# Design review: a minibinder against a Siphonobacter NTF2 family protein

The target was a nuclear transport factor 2 (NTF2) family protein from Siphonobacter, and the starting design was a helical minibinder of 90 residues.

Target sequence: MRGAIFIFVLVLSFSKVNAQGFEKERAEIDSIISQFSQCISNKDSVSFLRLFTPNSFQWIGVVKNKTNQVVQEHVKSKTNNYFFNDYAVFYKFLGDKGKQEEIFENIIVTNDDVIGSVSFDYQYWNNGKITNWGKEYWTLVKMNGTWKIVNVVFSIAE

Starting binder sequence: SEVYEYFKEKMKDMPLSEMREYAIEVLKELKKAVKEDEEVSEEEREELDEEITGNLGFLNHFKGVLLRGFVEGDGDNRPLVNVVERFLNR

The site included a target helix bearing T67, V70, V71 and H74, the largely polar loop after it, and strand residues F83, F154 and I156 near the terminal E158. Binder helices 3 and 4 and their adjoining loops covered this surface, while the junction of binder helices 1 and 2 met target K92, G95 and D96.

All structures and effects described here are computed predictions that have not been verified by measurement. Each step mutated the parent, meaning the best design up to that point.

## Step 1: L16R

The predicted effect of L16R on binding was neutral. In binder helix 2, L16 had hydrogen-bonded through its backbone to target D96, whereas arginine packed against D96 and formed a salt bridge with it. Binder E18 also gained a salt bridge to target K97, but binder M11 and S17 lost their backbone hydrogen bonds to the target. Gains and losses may have cancelled, and leucine stayed.

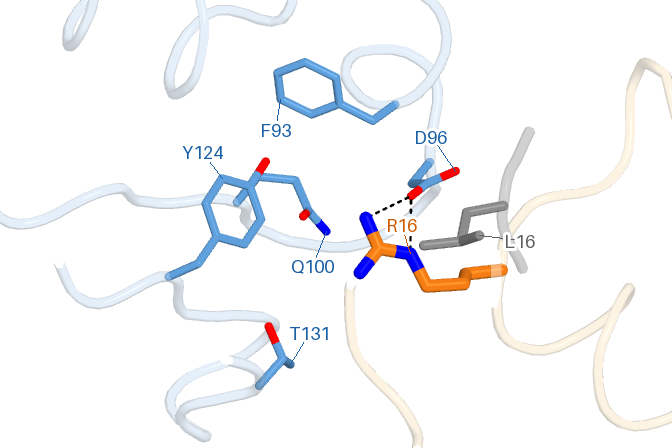
L16R near target F93, D96 and Q100, with the old side chain in gray, the new one in orange and target residues in blue. In every panel, a dashed line is a polar contact in that particular model; the text counts only contacts that most of the models share.

## Step 2: R68I

With R68I in place, the binder was predicted to outperform the parent. In helix 4, R68 had only grazed target V89 and K92. Isoleucine packed against both and reached target F93, although binder K12 lost a backbone hydrogen bond to K92. A branched hydrocarbon probably suited this largely nonpolar patch better than a positive charge beside a lysine. The R68I design became the parent.

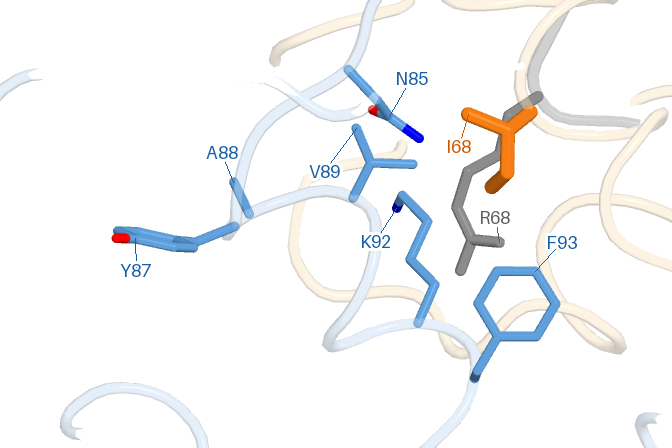
R68I with target V89, K92 and F93.

## Step 3: V71I

The computed verdict on V71I was neutral. Neither valine nor isoleucine made a lasting target contact from this position in helix 4, so the extra methyl group apparently had nothing to add to the interface. The mutation was not kept.

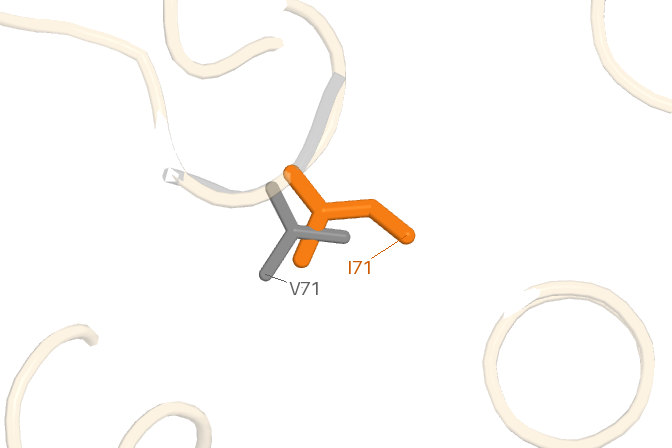
V71I, with no target residue close enough to be drawn.

## Step 4: L16F

The modelled effect of L16F on binding was neutral. In this parent, L16 lay against target K92 and F93 and shared a backbone-to-backbone hydrogen bond with K92. Phenylalanine preserved those contacts but lost the backbone bond to target D96, while binder I68 gained contact with target F83. The larger ring found no new partner of its own, and the parent stood.

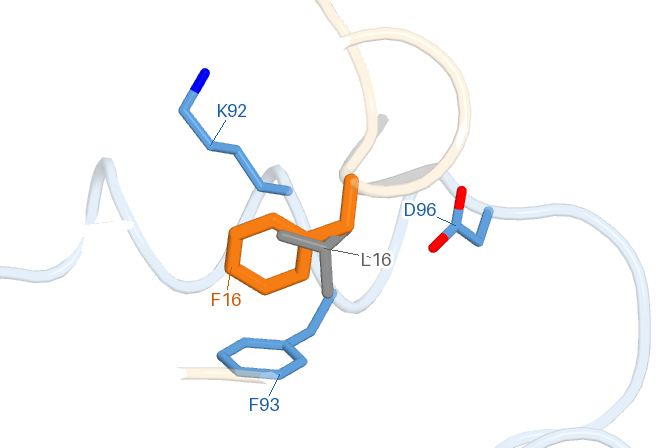
L16F beside target K92, F93 and D96.

## Step 5: L66P

With L66P in place, the binder fell far below the parent in the prediction. L66, near the start of helix 4, had packed against target V63, I156 and E158 and hydrogen-bonded to E158 through its backbone. Proline lost that bond and the V63 contact, and binder V65 lost touch with target N132. Proline has no amide hydrogen to donate and less reach than leucine, and either shortcoming could have contributed. L66 was retained.

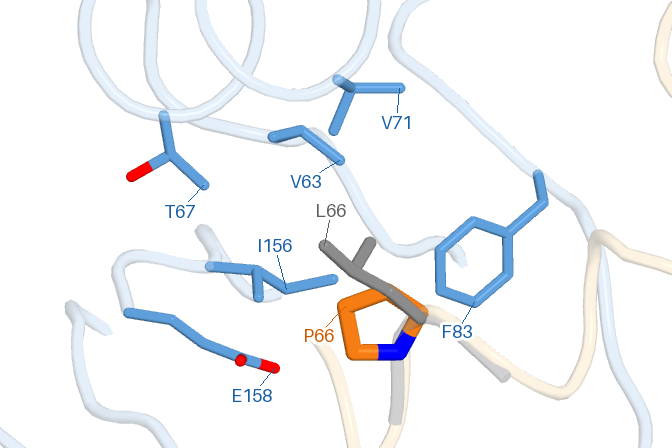
L66P among target V63, I156 and E158.

## Step 6: N55L

The predicted verdict on N55L was a loss. In helix 3, N55 had only brushed target H74 and V75. Leucine packed against V75, but binder P79 lost its own contact there, and binder N77 lost contacts with target K78 and N80. Those disturbances may have outweighed the added packing and the new hydrogen bonds from binder K12 and E51. The mutation was dropped.

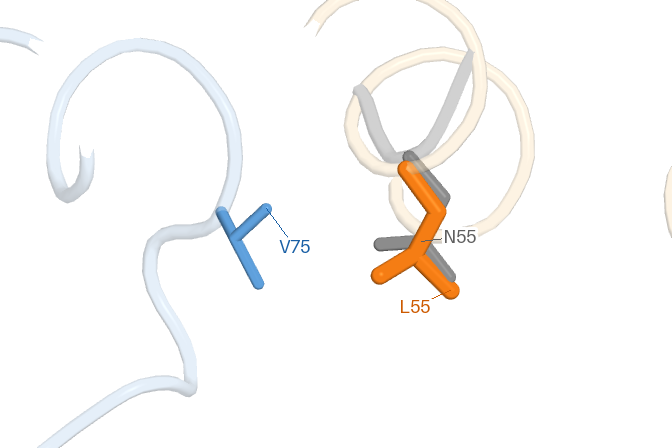
N55L next to target V75.

## Step 7: K12W

K12W had a neutral effect on predicted binding. K12, in helix 1, had made marginal contact with target K92, and tryptophan formed a backbone hydrogen bond to it. Such a bond does not use the indole ring, which found no packing partner on the target. The parent was unchanged.

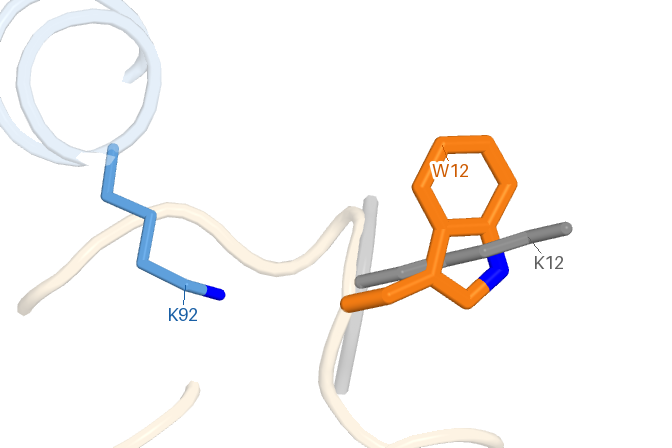
K12W near target K92.

## Step 8: N77S

With N77S in place, the modelled binder matched the parent. From the loop after helix 4, N77 had hydrogen-bonded to target K78 and the backbone of Y82, and rested against N80. The shorter serine only skimmed K78 and N80. Losing those contacts at no clear cost suggested that asparagine contributed little net benefit, as is common for polar groups that water can also satisfy. Serine was not adopted.

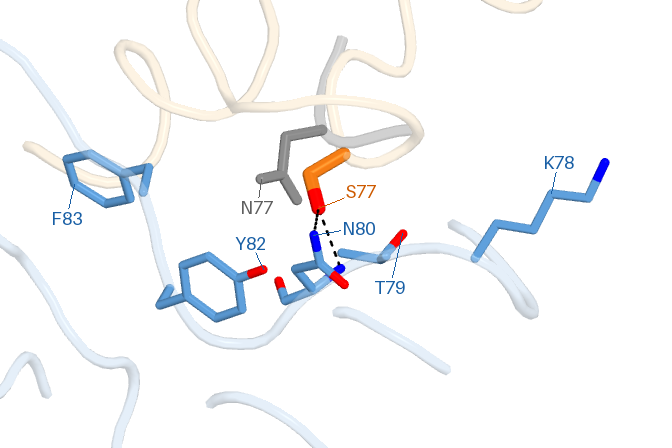
N77S with target K78, N80 and Y82.

## Step 9: K12E

For K12E, the computed verdict was neutral. Glutamate, like lysine before it, scarcely reached target K92. Opposite charges can attract, but no salt bridge formed from this position in helix 1, and the binder kept K12.

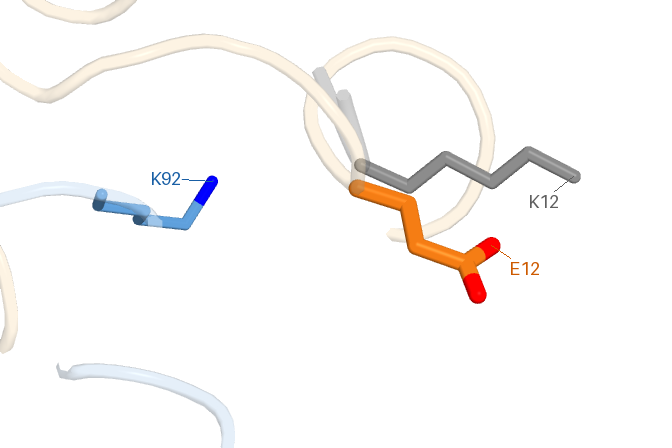
K12E beside target K92.

## Step 10: V65P

The expected effect of V65P on binding was neutral. At the start of helix 4, proline kept valine's packing against target F93, N132 and I156 but lost the F154 contact and the backbone hydrogen bond to E158. Elsewhere, binder I68 reached target F83, and binder N77 bonded to the backbone of target N80.

Proline often fits well as the first residue of a helix, which, together with these gains, might explain why it was tolerated here and not at position 66. It was not carried forward.

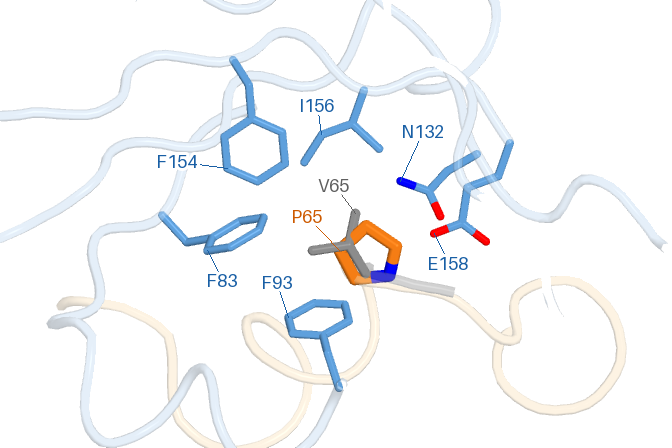
V65P among target F93, N132, F154, I156 and E158.

## Step 11: P15T

With P15T in place, the binder was predicted to match the parent. In the loop between helices 1 and 2, both proline and threonine lay against target G95 and D96. Threonine added a hydrogen bond to D96, while binder L16 lost its backbone bond to the same residue. This looked like an even exchange, and P15 stayed.

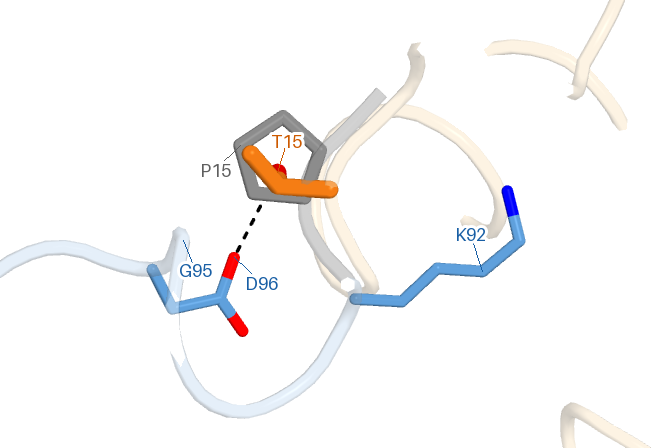
P15T with target K92, G95 and D96.

## Step 12: F58Q

The predicted verdict on F58Q was a large loss. From helix 3, F58 had packed against target V71, H74 and V75. Glutamine kept the latter two contacts but lost V71, and binder N77 lost its hydrogen bond to target K78. A flexible polar amide was probably a poor substitute for a broad aromatic ring over these valines. Phenylalanine was retained.

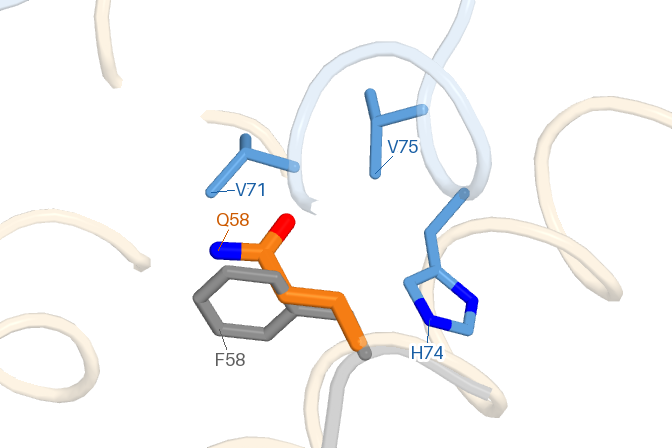
F58Q against target V71, H74 and V75.

## Step 13: N55I

The modelled effect of N55I on binding was neutral. Like leucine in step 6, isoleucine turned a glancing contact with target V75 into packing, but it left the contacts of binder N77 and P79 intact. The comparison suggested that hydrophobicity here bought little, and that side-chain shape decided whether neighboring contacts suffered. N55 remained.

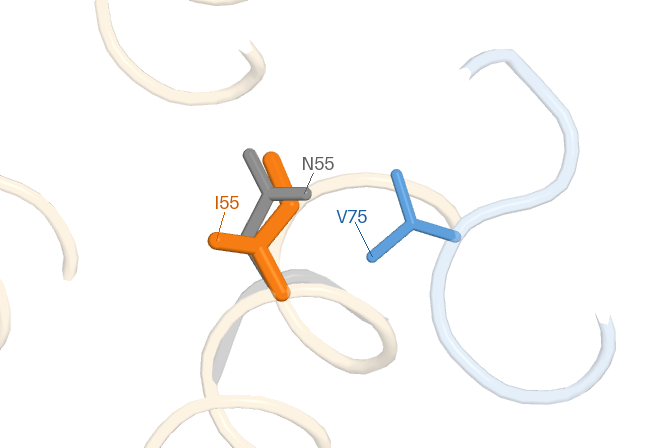
N55I next to target V75.

## Step 14: G54H

With G54H in place, the binder was predicted to underperform the parent. G54, in helix 3, had hardly touched target H74 and V75, whereas histidine packed against H74 and K76. Despite other new contacts, binder F62 lost its packing with target T67, and binder N77 lost its hydrogen bond to target K78. The added bulk may have shifted how the binder sat against the target helix. Glycine was kept.

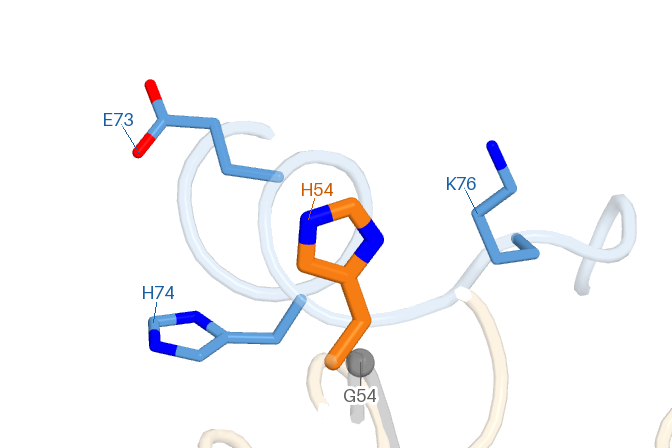
G54H near target E73, H74 and K76.

## Step 15: N77D

The computed verdict on N77D was a gain. Aspartate replaced asparagine's hydrogen bond to target K78 with a salt bridge and gave up the bond to the Y82 backbone. It packed along target K78, T79 and N80, hydrogen-bonding to the T79 side chain and the backbones of T79 and N80. A carboxylate plausibly suited a loop offering a positive charge, a hydroxyl and backbone amides together.

Binder I68, E72 and D74 also gained contacts with target F83, N85 and Y82, respectively. The mutation was carried forward.

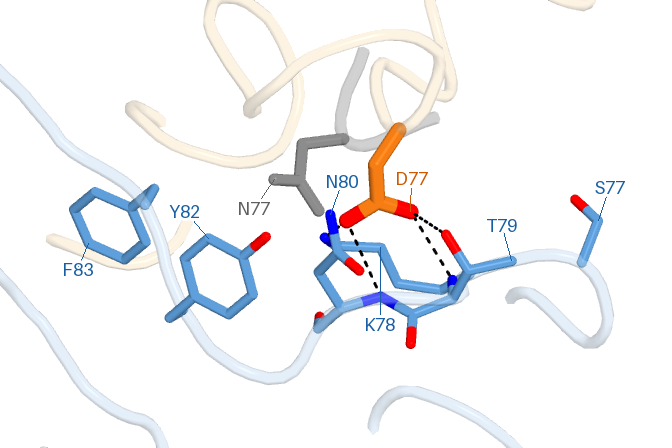
N77D with target K78, T79, N80 and Y82.

## The final design

The best design was R68I+N77D, which was predicted to be far better than the starting binder and had a confidently modelled interface.

Final binder sequence: SEVYEYFKEKMKDMPLSEMREYAIEVLKELKKAVKEDEEVSEEEREELDEEITGNLGFLNHFKGVLLIGFVEGDGDDRPLVNVVERFLNR

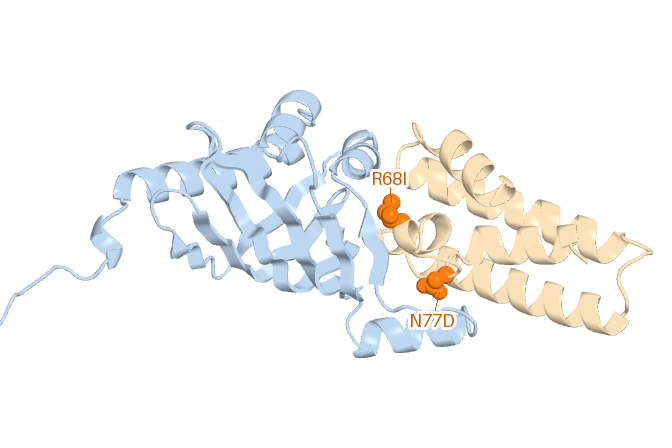
The whole final complex, with the target in pale blue, the binder in pale orange and the side chains changed by R68I+N77D as orange spheres.

## What this target wants from a binder

The predictions favored a hydrophobic center with well-placed polar contacts around it. On the binder, this meant a large nonpolar ring at 58 over target V71, H74 and V75; leucine at 66, reaching target V63 and I156 with its backbone free to bond to E158; and a branched hydrophobic residue at 68 against target V89 and F93. At binder position 77, they favored aspartate facing the target loop from K78 to N80. Binder position 65 also packed broadly but accepted either valine or proline.

The predictions argued most strongly against proline at binder position 66 and glutamine at 58, and also against histidine at 54 and leucine at 55, where new packing came with lost contacts elsewhere. The substitutions tried at 12, 15, 16 and 71 offered no predicted advantage, even when they added a hydrogen bond or a salt bridge.